The starting design is a helical minibinder of 88 residues that lies against an ASCH domain-containing protein from Prevotellaceae, mainly through its third and fourth helices.

Target sequence: MKVLTLSIKQKWFDEILAGTKKQEFREIRPNTQKKYCELDEEGYCKEKGGVLIPRHYDAIKFLTGAYTGKRPWALVEVKDARIELVCDENGNNIAYEQDGEPYFEAQAVYELGKVIDKHVKRH

Starting binder: MSYEELGRLFLDSMAEIKKEEPKFYKALMKDEVFREEYSLIVNEYEKALSKPNPAEKEVEWIMEDISDLMAEVEESYEEFLKREAAAQ

Predicted structure:
Amino acid sequence: MKVLTLSIKQKWFDEILAGTKKQEFREIRPNTQKKYCELDEEGYCKEKGGVLIPRHYDAIKFLTGAYTGKRPWALVEVKDARIELVCDENGNNIAYEQDGEPYFEAQAVYELGKVIDKHVKRH
Amino acid sequence: MSYEELGRLFLDSMAEIKKEEPKFYKALMKDEVFREEYSLIVNEYEKALSKPNPAEKEVEWIMEDISDLMAEVEESYEEFLKREAAAQ
């Protein structure tokens, strides 16, 4: 099982446990893109038919709470994943530059399923 | 907690792990995805420290990324301990 591990604020963690948070969104930036996207040999996100290819995960393990000790966590099924380009109000992709390289704003979208396992008491 | 404090906490914890848990540290840094992510995020943290007034969005990104790295290290350590126990 392939698991993505993420930190999340208590508010959203509680909504995951309650079953009311059905999606997780993560901005994809050059320094984190390998976690979310499959990359080509040149280090750019791979695409097929103009659609960016998300890196495969079966579940997300969300950790919350203070950064000391054993943090509370929830292991949550990923039902589906996609990469979306972020658009301005006119429907245009939002371009930016980092270290002389051009990029588009993008986000990973994870469709969340059931809570597989959890540990909600802090040690 | 400021982004400077969070980054220092993380880097201090990584230095402690390298010193006190060298077998775990070696295993952790063999993961190419983690190692590359770690290197890039630390670089962005250090760039922000060199600026008198880094952008608010840049600071928010650094805090998110470091928080995720801390979670990844915690999870990796739990998995490492389970593997070590099973190897007995």
């Amino acid at each position: 099982m392939k698991v993505l591990t993420l930190s999340i604020k208590q508010k959203w963690f509680d909504e995951i446990l309650a079953g009311t948070k059905k999606q997780e969104f993560r901005e994809i930036r050059p320094n984190t893109q390998k976690k979310y996207c499959e990359l080509d040999e040149e280090g750019y996100c791979k695409e097929k038919g103009g659609v960016l290819i998300p890196r495969h995960y079966d579940a997300i393990k969300f950790l919350t709470g203070a950064y000391t000790g054993k943090r509370p966590w929830a292991l949550v099924e990923v039902k589906d994943a996609r990469i979306e380009l972020v658009c301005d109000e006119n429907g245009n992709n939002i371009a930016y530059e980092q270290d002389g390289e051009p990029y588009f704003e993008a986000q990973a979208v994870y469709e969340l399923g059931k809570v597989i396992d959890k540990h909600v008491k802090r040690h | 907690m400021s982004y400077e404090e969070l980054g220092r906490l993380f880097l201090d914890s990584m230095a402690e792990i390298k010193k006190e848990e060298p077998k775990f540290y070696k295993a952790l840094m063999k993961d190419e995805v983690f190692r590359e992510e770690y290197s890039l995020i630390v670089n962005e943290y250090e760039k922000a420290l060199s600026k008198p007034n880094p952008a608010e969005k840049e600071v928010e990104w650094i805090m998110e990324d470091i928080s995720d790295l801390m979670a990844e290290v915690e999870e990796s350590y739990e998995e490492f301990l389970k593997r070590e126990a099973a190897a007995q």

Helix 3 presents glutamates to target Lys34 and Lys35. Helix 4 runs from target Glu27 and Arg29 to target Lys61, Leu63 and Tyr67, mixing salt bridges with nonpolar packing. All structures and binding effects here are computed predictions, not experimental measurements. Residues belong to the binder unless marked as the target's.

## Mutant 1

What follows from changing Asp65 to Gln in helix 4? Predicted binding is improved. Aspartate forms a salt bridge with target Arg29 and a hydrogen bond with target Asn31, whereas glutamine only grazes target Lys35. Nearby, Lys57 gains a salt bridge to target Glu105, while Glu64 loses its own to target Arg29. These trades do not clearly explain the gain. This mutant becomes the parent, the design on which further edits are made.

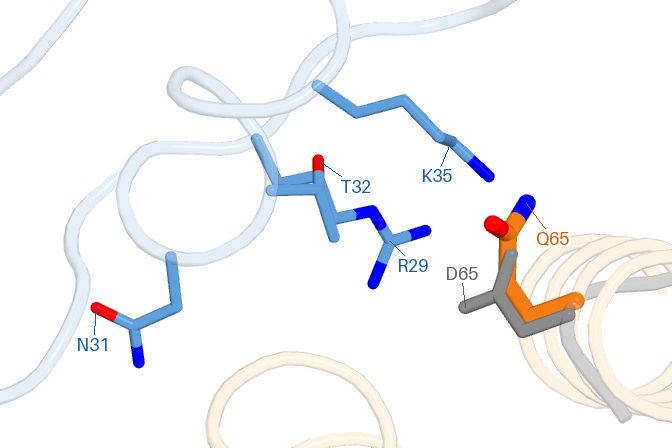
Asp65 to Gln, with the old side chain gray, the new one orange, and target Arg29, Asn31, Thr32 and Lys35 blue. In every panel, a dashed line is a polar contact in that particular model; a bond that most other predictions lack is treated as absent in the text.

## Mutant 2

How does Glu46 to Leu in helix 3 fare? Predicted binding is essentially unchanged, and the parent stays. Neither side chain holds a contact with the target, and a new salt bridge from Glu58 to target Arg29 brings no evident benefit.

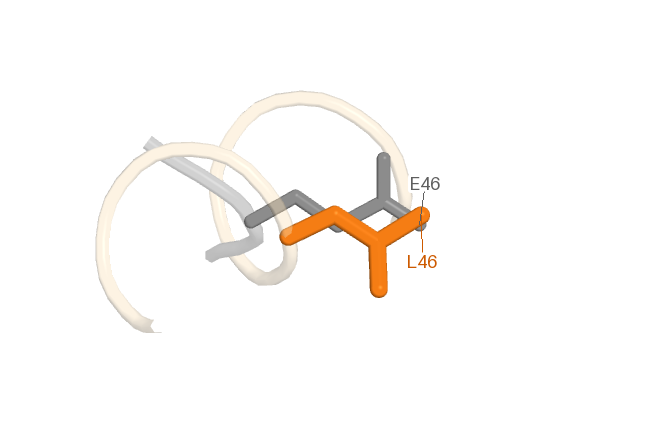
Glu46 to Leu, with no target residue close enough to draw.

## Mutant 3

What does Asp12 to Glu do in helix 1? It leaves predicted binding about the same and is not kept. The acid grows by one methylene but engages the target at neither length.

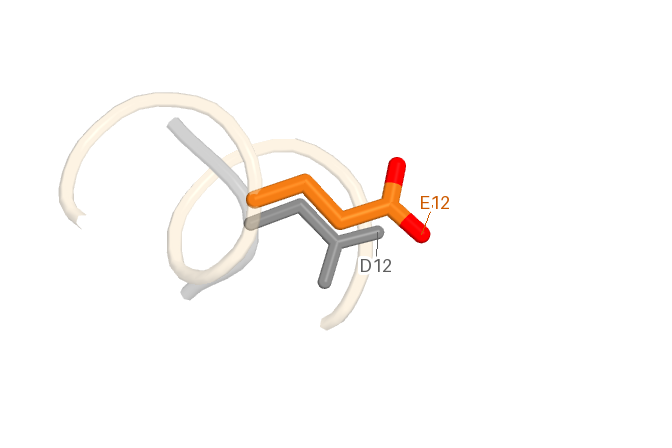
Asp12 to Glu, with no target residue nearby.

## Mutant 4

What about Ala71 to Leu in helix 4? This edit is expected to hurt. Alanine rests against target Leu63, but with leucine the binder sits differently and that contact disappears. The spot probably has room only for a small side chain.

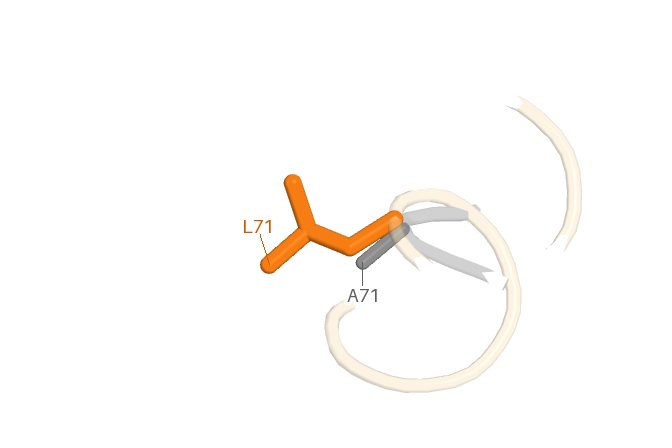
Ala71 to Leu, with the old binder laid onto the new pose and no target residue nearby.

## Mutant 5

What happens when Glu75 to Lys reverses a charge on helix 4? Predicted binding is sharply reduced. Glutamate pairs with target Lys61; lysine instead hydrogen-bonds to target Thr5 and the backbone of target Val3. Those bonds apparently cannot compensate for replacing an attractive charge with a repulsive one.

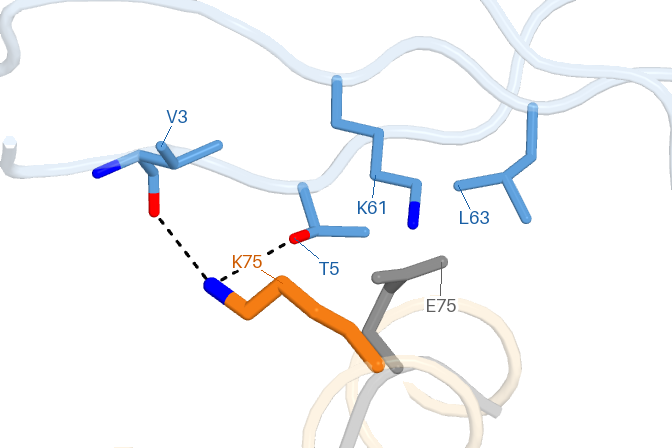
Glu75 to Lys beside target Val3, Thr5, Lys61 and Leu63.

## Mutant 6

How do Glu64 to Asp, Glu72 to Ala and Glu74 to Asp act together on helix 4? They are expected to hurt badly. The binder shifts, and the shorter acids lose the glutamates' contacts: target Arg26 for position 64, target Leu63 and Arg71 for position 74. Position 72 swaps a salt bridge with target Lys35 for contact with target Tyr67. No single edit can be blamed.

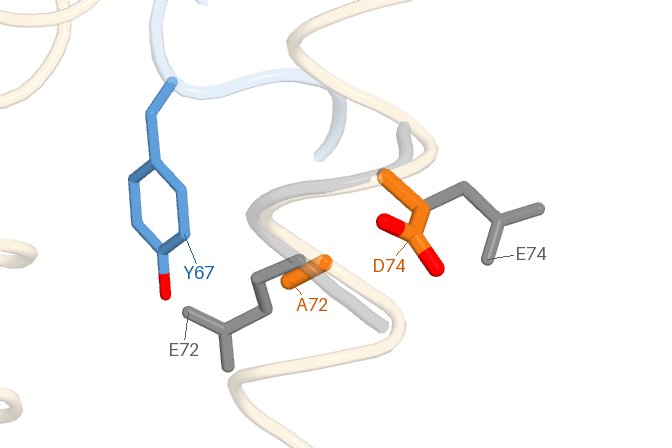
Glu74 to Asp and Glu72 to Ala with target Tyr67, the old binder overlaid on the new pose.

## Mutant 7

What results from Glu36 to Asp in helix 3, with Ser67 to Glu and Asp68 to Ala in helix 4? Predicted binding is reduced. In the parent, Glu36 pairs with target Lys34, Ser67 hydrogen-bonds to target Ser7 and Tyr67, and Asp68 engages target Arg26 and the backbone of target Ser7. The mutant docks differently and keeps none of these, suggesting that this polar network helps position the binder.

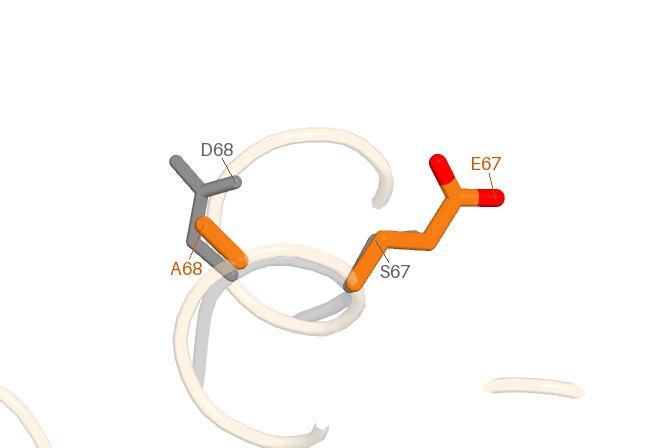
Asp68 to Ala and Ser67 to Glu, the old binder overlaid on the new pose, with no target residue nearby.

## Mutant 8

How does Met70 to Tyr in helix 4 compare with the parent? It is expected to hurt. Both side chains lie against target Tyr67, so the contacts alone give no reason. Flexible methionine may fit that ring more closely than a rigid aromatic can.

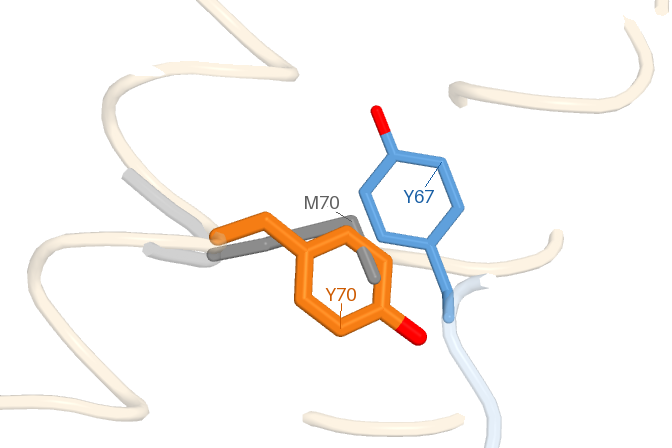
Met70 to Tyr beside target Tyr67.

## Mutant 9

What comes of Ile41 to Thr in helix 3, with Glu60 to Ala and Gln65 to Asp in helix 4? Predicted binding is greatly improved, making this the new parent. Threonine hydrogen-bonds to target Asn31, which isoleucine's side chain cannot do. Asp65 recovers its bonds to target Arg29 and Asn31, while position 60 stays out of contact. Since glutamine outperforms aspartate at 65 in the starting design, the reversion cannot simply take the credit; Thr41 and Asp65 may work together around target Asn31.

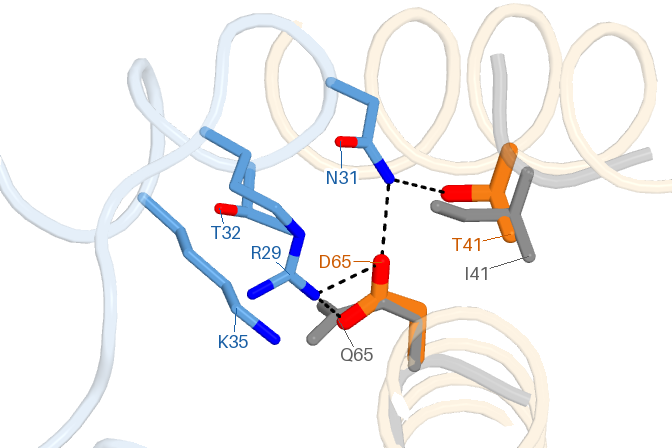
Gln65 to Asp and Ile41 to Thr with target Arg29, Asn31, Thr32 and Lys35.

## Mutant 10

What is the effect of Lys19 to Arg, Thr41 to Ile and Leu69 to Phe, in helices 1, 3 and 4? Predicted binding is reduced. Position 41 loses its hydrogen bond to target Asn31, and Glu32 and Val33 let go of target Lys34. Positions 19 and 69 have no lasting target contact either way, which points toward Thr41 mattering without isolating it.

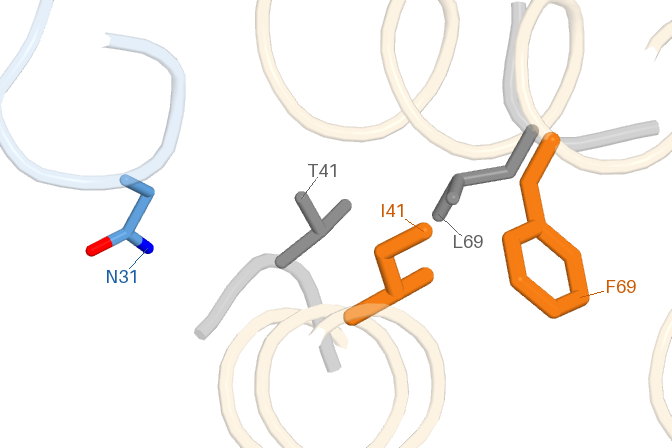
Thr41 to Ile and Leu69 to Phe with target Asn31.

## Mutant 11

How do Glu44 to Arg in helix 3 and Glu74 to Gln and Glu75 to Asp in helix 4 fare? Predicted binding is roughly unchanged, so the parent stands. Arginine turns a like-charge approach to target Asp99 into a salt bridge. Gln74 gives up packing against target Leu63 and Arg71 but hydrogen-bonds to target Arg71 and Tyr67, and Asp75 still pairs with target Lys61. Gains and losses may cancel.

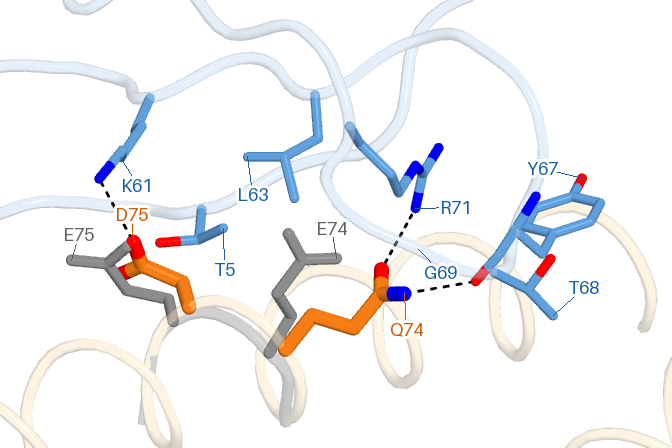
Glu74 to Gln and Glu75 to Asp near target Thr5, Lys61, Leu63, Tyr67 and Arg71.

## Mutant 12

What does Met29 to Gln do in helix 2? It is expected to make little difference and is dropped. Neither residue engages the target, and the accompanying loss of Glu32's salt bridge to target Lys34 seems tolerable.

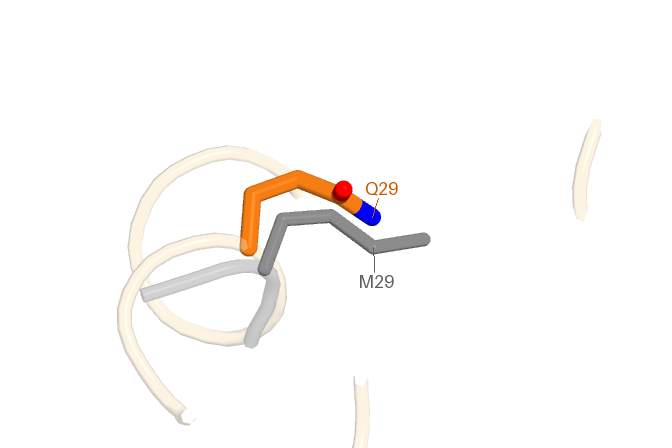
Met29 to Gln, with no target residue in drawing range.

## Mutant 13

What if Glu58 to Gln removes a charge from helix 4? Predicted binding is effectively unchanged, and the parent remains. Neither the acid nor the amide has a stable partner on the target here.

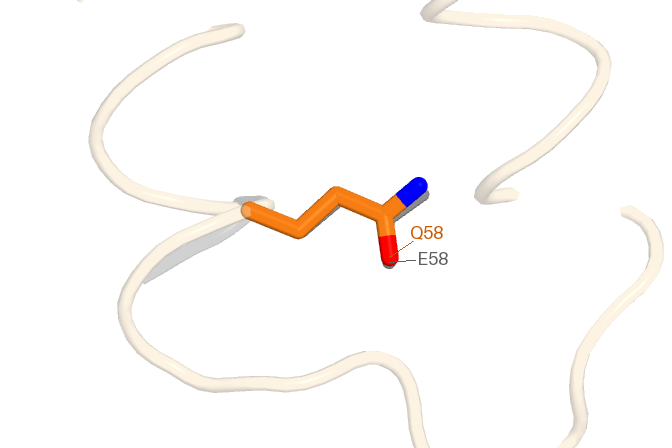
Glu58 to Gln, with no target residue nearby.

## Mutant 14

What follows from Glu16 to Lys in helix 1, with Trp61 to His and Glu72 to Met in helix 4? The combination is expected to help and becomes the parent. Histidine keeps tryptophan's hydrogen bond to target Glu27 and its packing against target Arg29, and adds a backbone hydrogen bond with that arginine. Met72 lies against target Lys35 in place of a salt bridge, while position 16 stays off the interface. The smaller ring may allow a closer fit, though its contribution is not isolated.

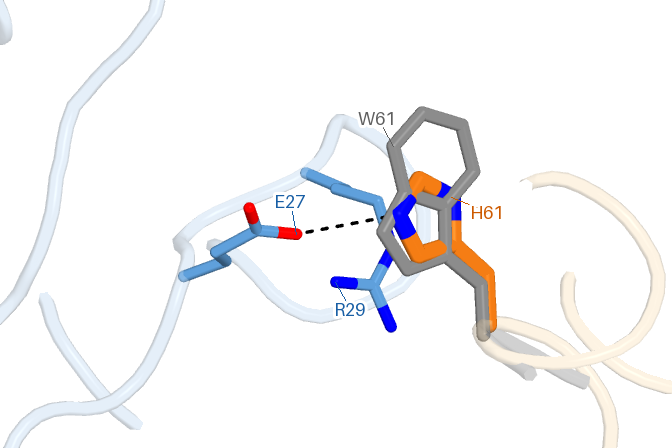
Trp61 to His beside target Glu27 and Arg29.

## Mutant 15

What about Val33 to Tyr and Lys47 to Tyr in helix 3, with Ser67 to Met in helix 4? Predicted binding is strongly reduced. The binder settles into another orientation, moving position 33 from target Lys34 and Lys35 to target Leu6, Ser7 and Tyr67. Tyr47 touches target Asp99 without lysine's salt bridge, and Met67 loses serine's hydrogen bonds. The added bulk plausibly prevents the original fit.

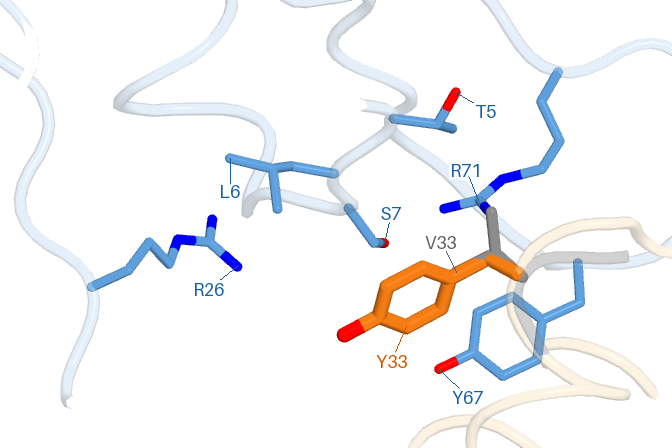
Val33 to Tyr near target Leu6, Ser7 and Tyr67, the old binder overlaid on the new pose.

## Mutant 16

How do Glu32 to Tyr and Glu37 to Leu in helix 3 combine with Met70 to Trp in helix 4? They are expected to hurt severely. Salt bridges to target Lys34 and Lys35 give way to glancing contacts, and Thr41 and Asp65 lose their hydrogen bonds to target Asn31. Trp70 still meets target Tyr67. Uncharged side chains probably suit the lysines poorly, though the large ring at 70 may also contribute.

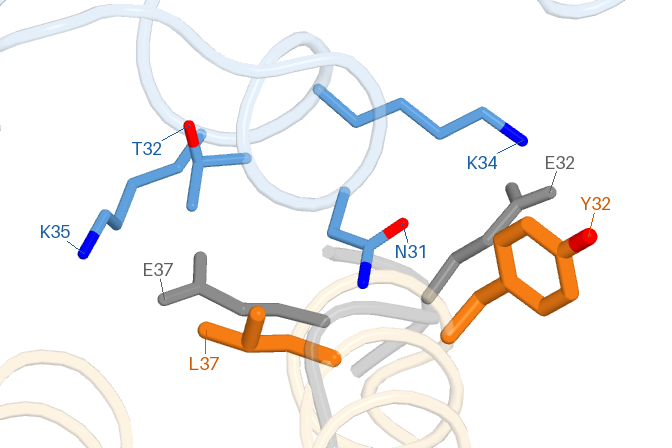
Glu37 to Leu and Glu32 to Tyr with target Asn31, Thr32, Lys34 and Lys35.

## Mutant 17

What do Leu40 to Phe, Glu44 to Asp and Lys47 to Arg do on helix 3? Predicted binding is reduced. Phe40 stays against target Asn31, and position 44 moves its hydrogen bond there from target Gln98. Arg47 loses the salt bridge to target Asp99. Every charge is preserved, so shape and reach are the likelier causes.

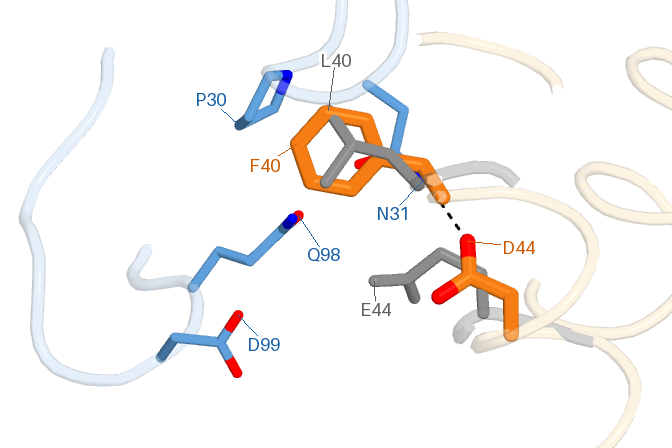
Leu40 to Phe and Glu44 to Asp with target Pro30, Asn31, Gln98 and Asp99.

## Mutant 18

What results from Leu6 to Pro in helix 1, with Glu37 to Tyr and Leu40 to Glu in helix 3? Predicted binding is greatly reduced. Proline loses leucine's contact with target Tyr67 and may distort the helix. Tyr37 offers target Lys35 a hydrogen bond instead of a salt bridge, while Glu40 remains against target Asn31. Any of these edits could contribute.

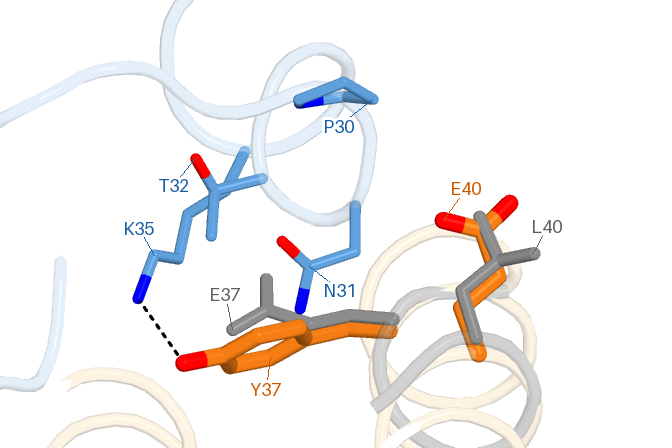
Glu37 to Tyr and Leu40 to Glu with target Pro30, Asn31, Thr32 and Lys35.

## Mutant 19

How does Glu37 to Asp in helix 3 fare alongside Lys57 to Arg and Met70 to Asn in helix 4? The set is expected to hurt badly. Asp37 keeps the salt bridge to target Lys35 but no longer packs against it or target Thr32, and Asn70 loses contact with target Tyr67. Arg57 adds salt bridges to target Glu27 and Glu105, which apparently cannot replace the lost packing.

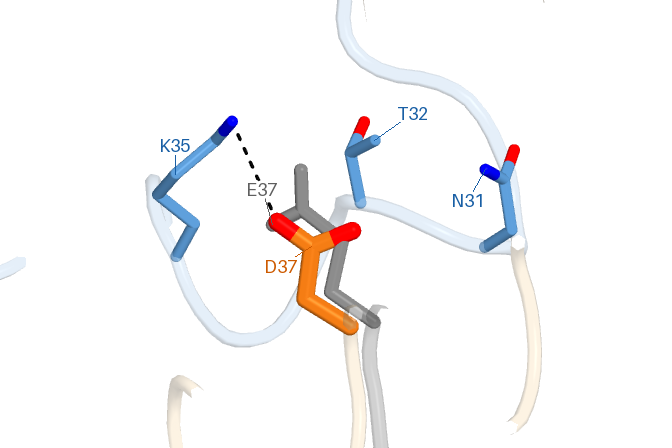
Glu37 to Asp beside target Asn31, Thr32 and Lys35.

## What the target wants

The best design is mutant 14, with a confidently modelled interface and predicted binding greatly improved over the start. It carries Glu16 to Lys, Ile41 to Thr, Glu60 to Ala, Trp61 to His and Glu72 to Met.

Final binder: MSYEELGRLFLDSMAKIKKEEPKFYKALMKDEVFREEYSLTVNEYEKALSKPNPAEKEVAHIMEDISDLMAMVEESYEEFLKREAAAQ

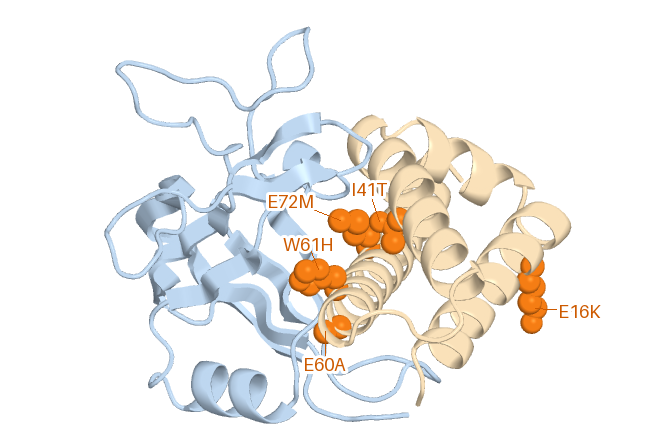
The final complex, with the target pale blue, the binder pale orange and side chains that differ from the start as orange spheres.

The predictions favor acids facing the target's basic residues: Glu36 and Glu37 at target Lys34 and Lys35, Asp68 at target Arg26, and an acid at 75 for target Lys61. They also favor compact polar residues, with Thr41 and Asp65 together at target Asn31, His61 at target Glu27 and Arg29, and Ser67 at target Ser7. For packing, they favor flexible Met70 against target Tyr67 and small Ala71 against target Leu63.

Single edits argue against tyrosine at 70, leucine at 71 and lysine at 75. With less certainty, combined edits argue against shortening or neutralizing Glu37, enlarging Val33 or Ser67, and replacing Lys47, the partner of target Asp99. Lone edits away from the interface leave predicted binding about the same, and extra salt bridges do not guarantee a gain.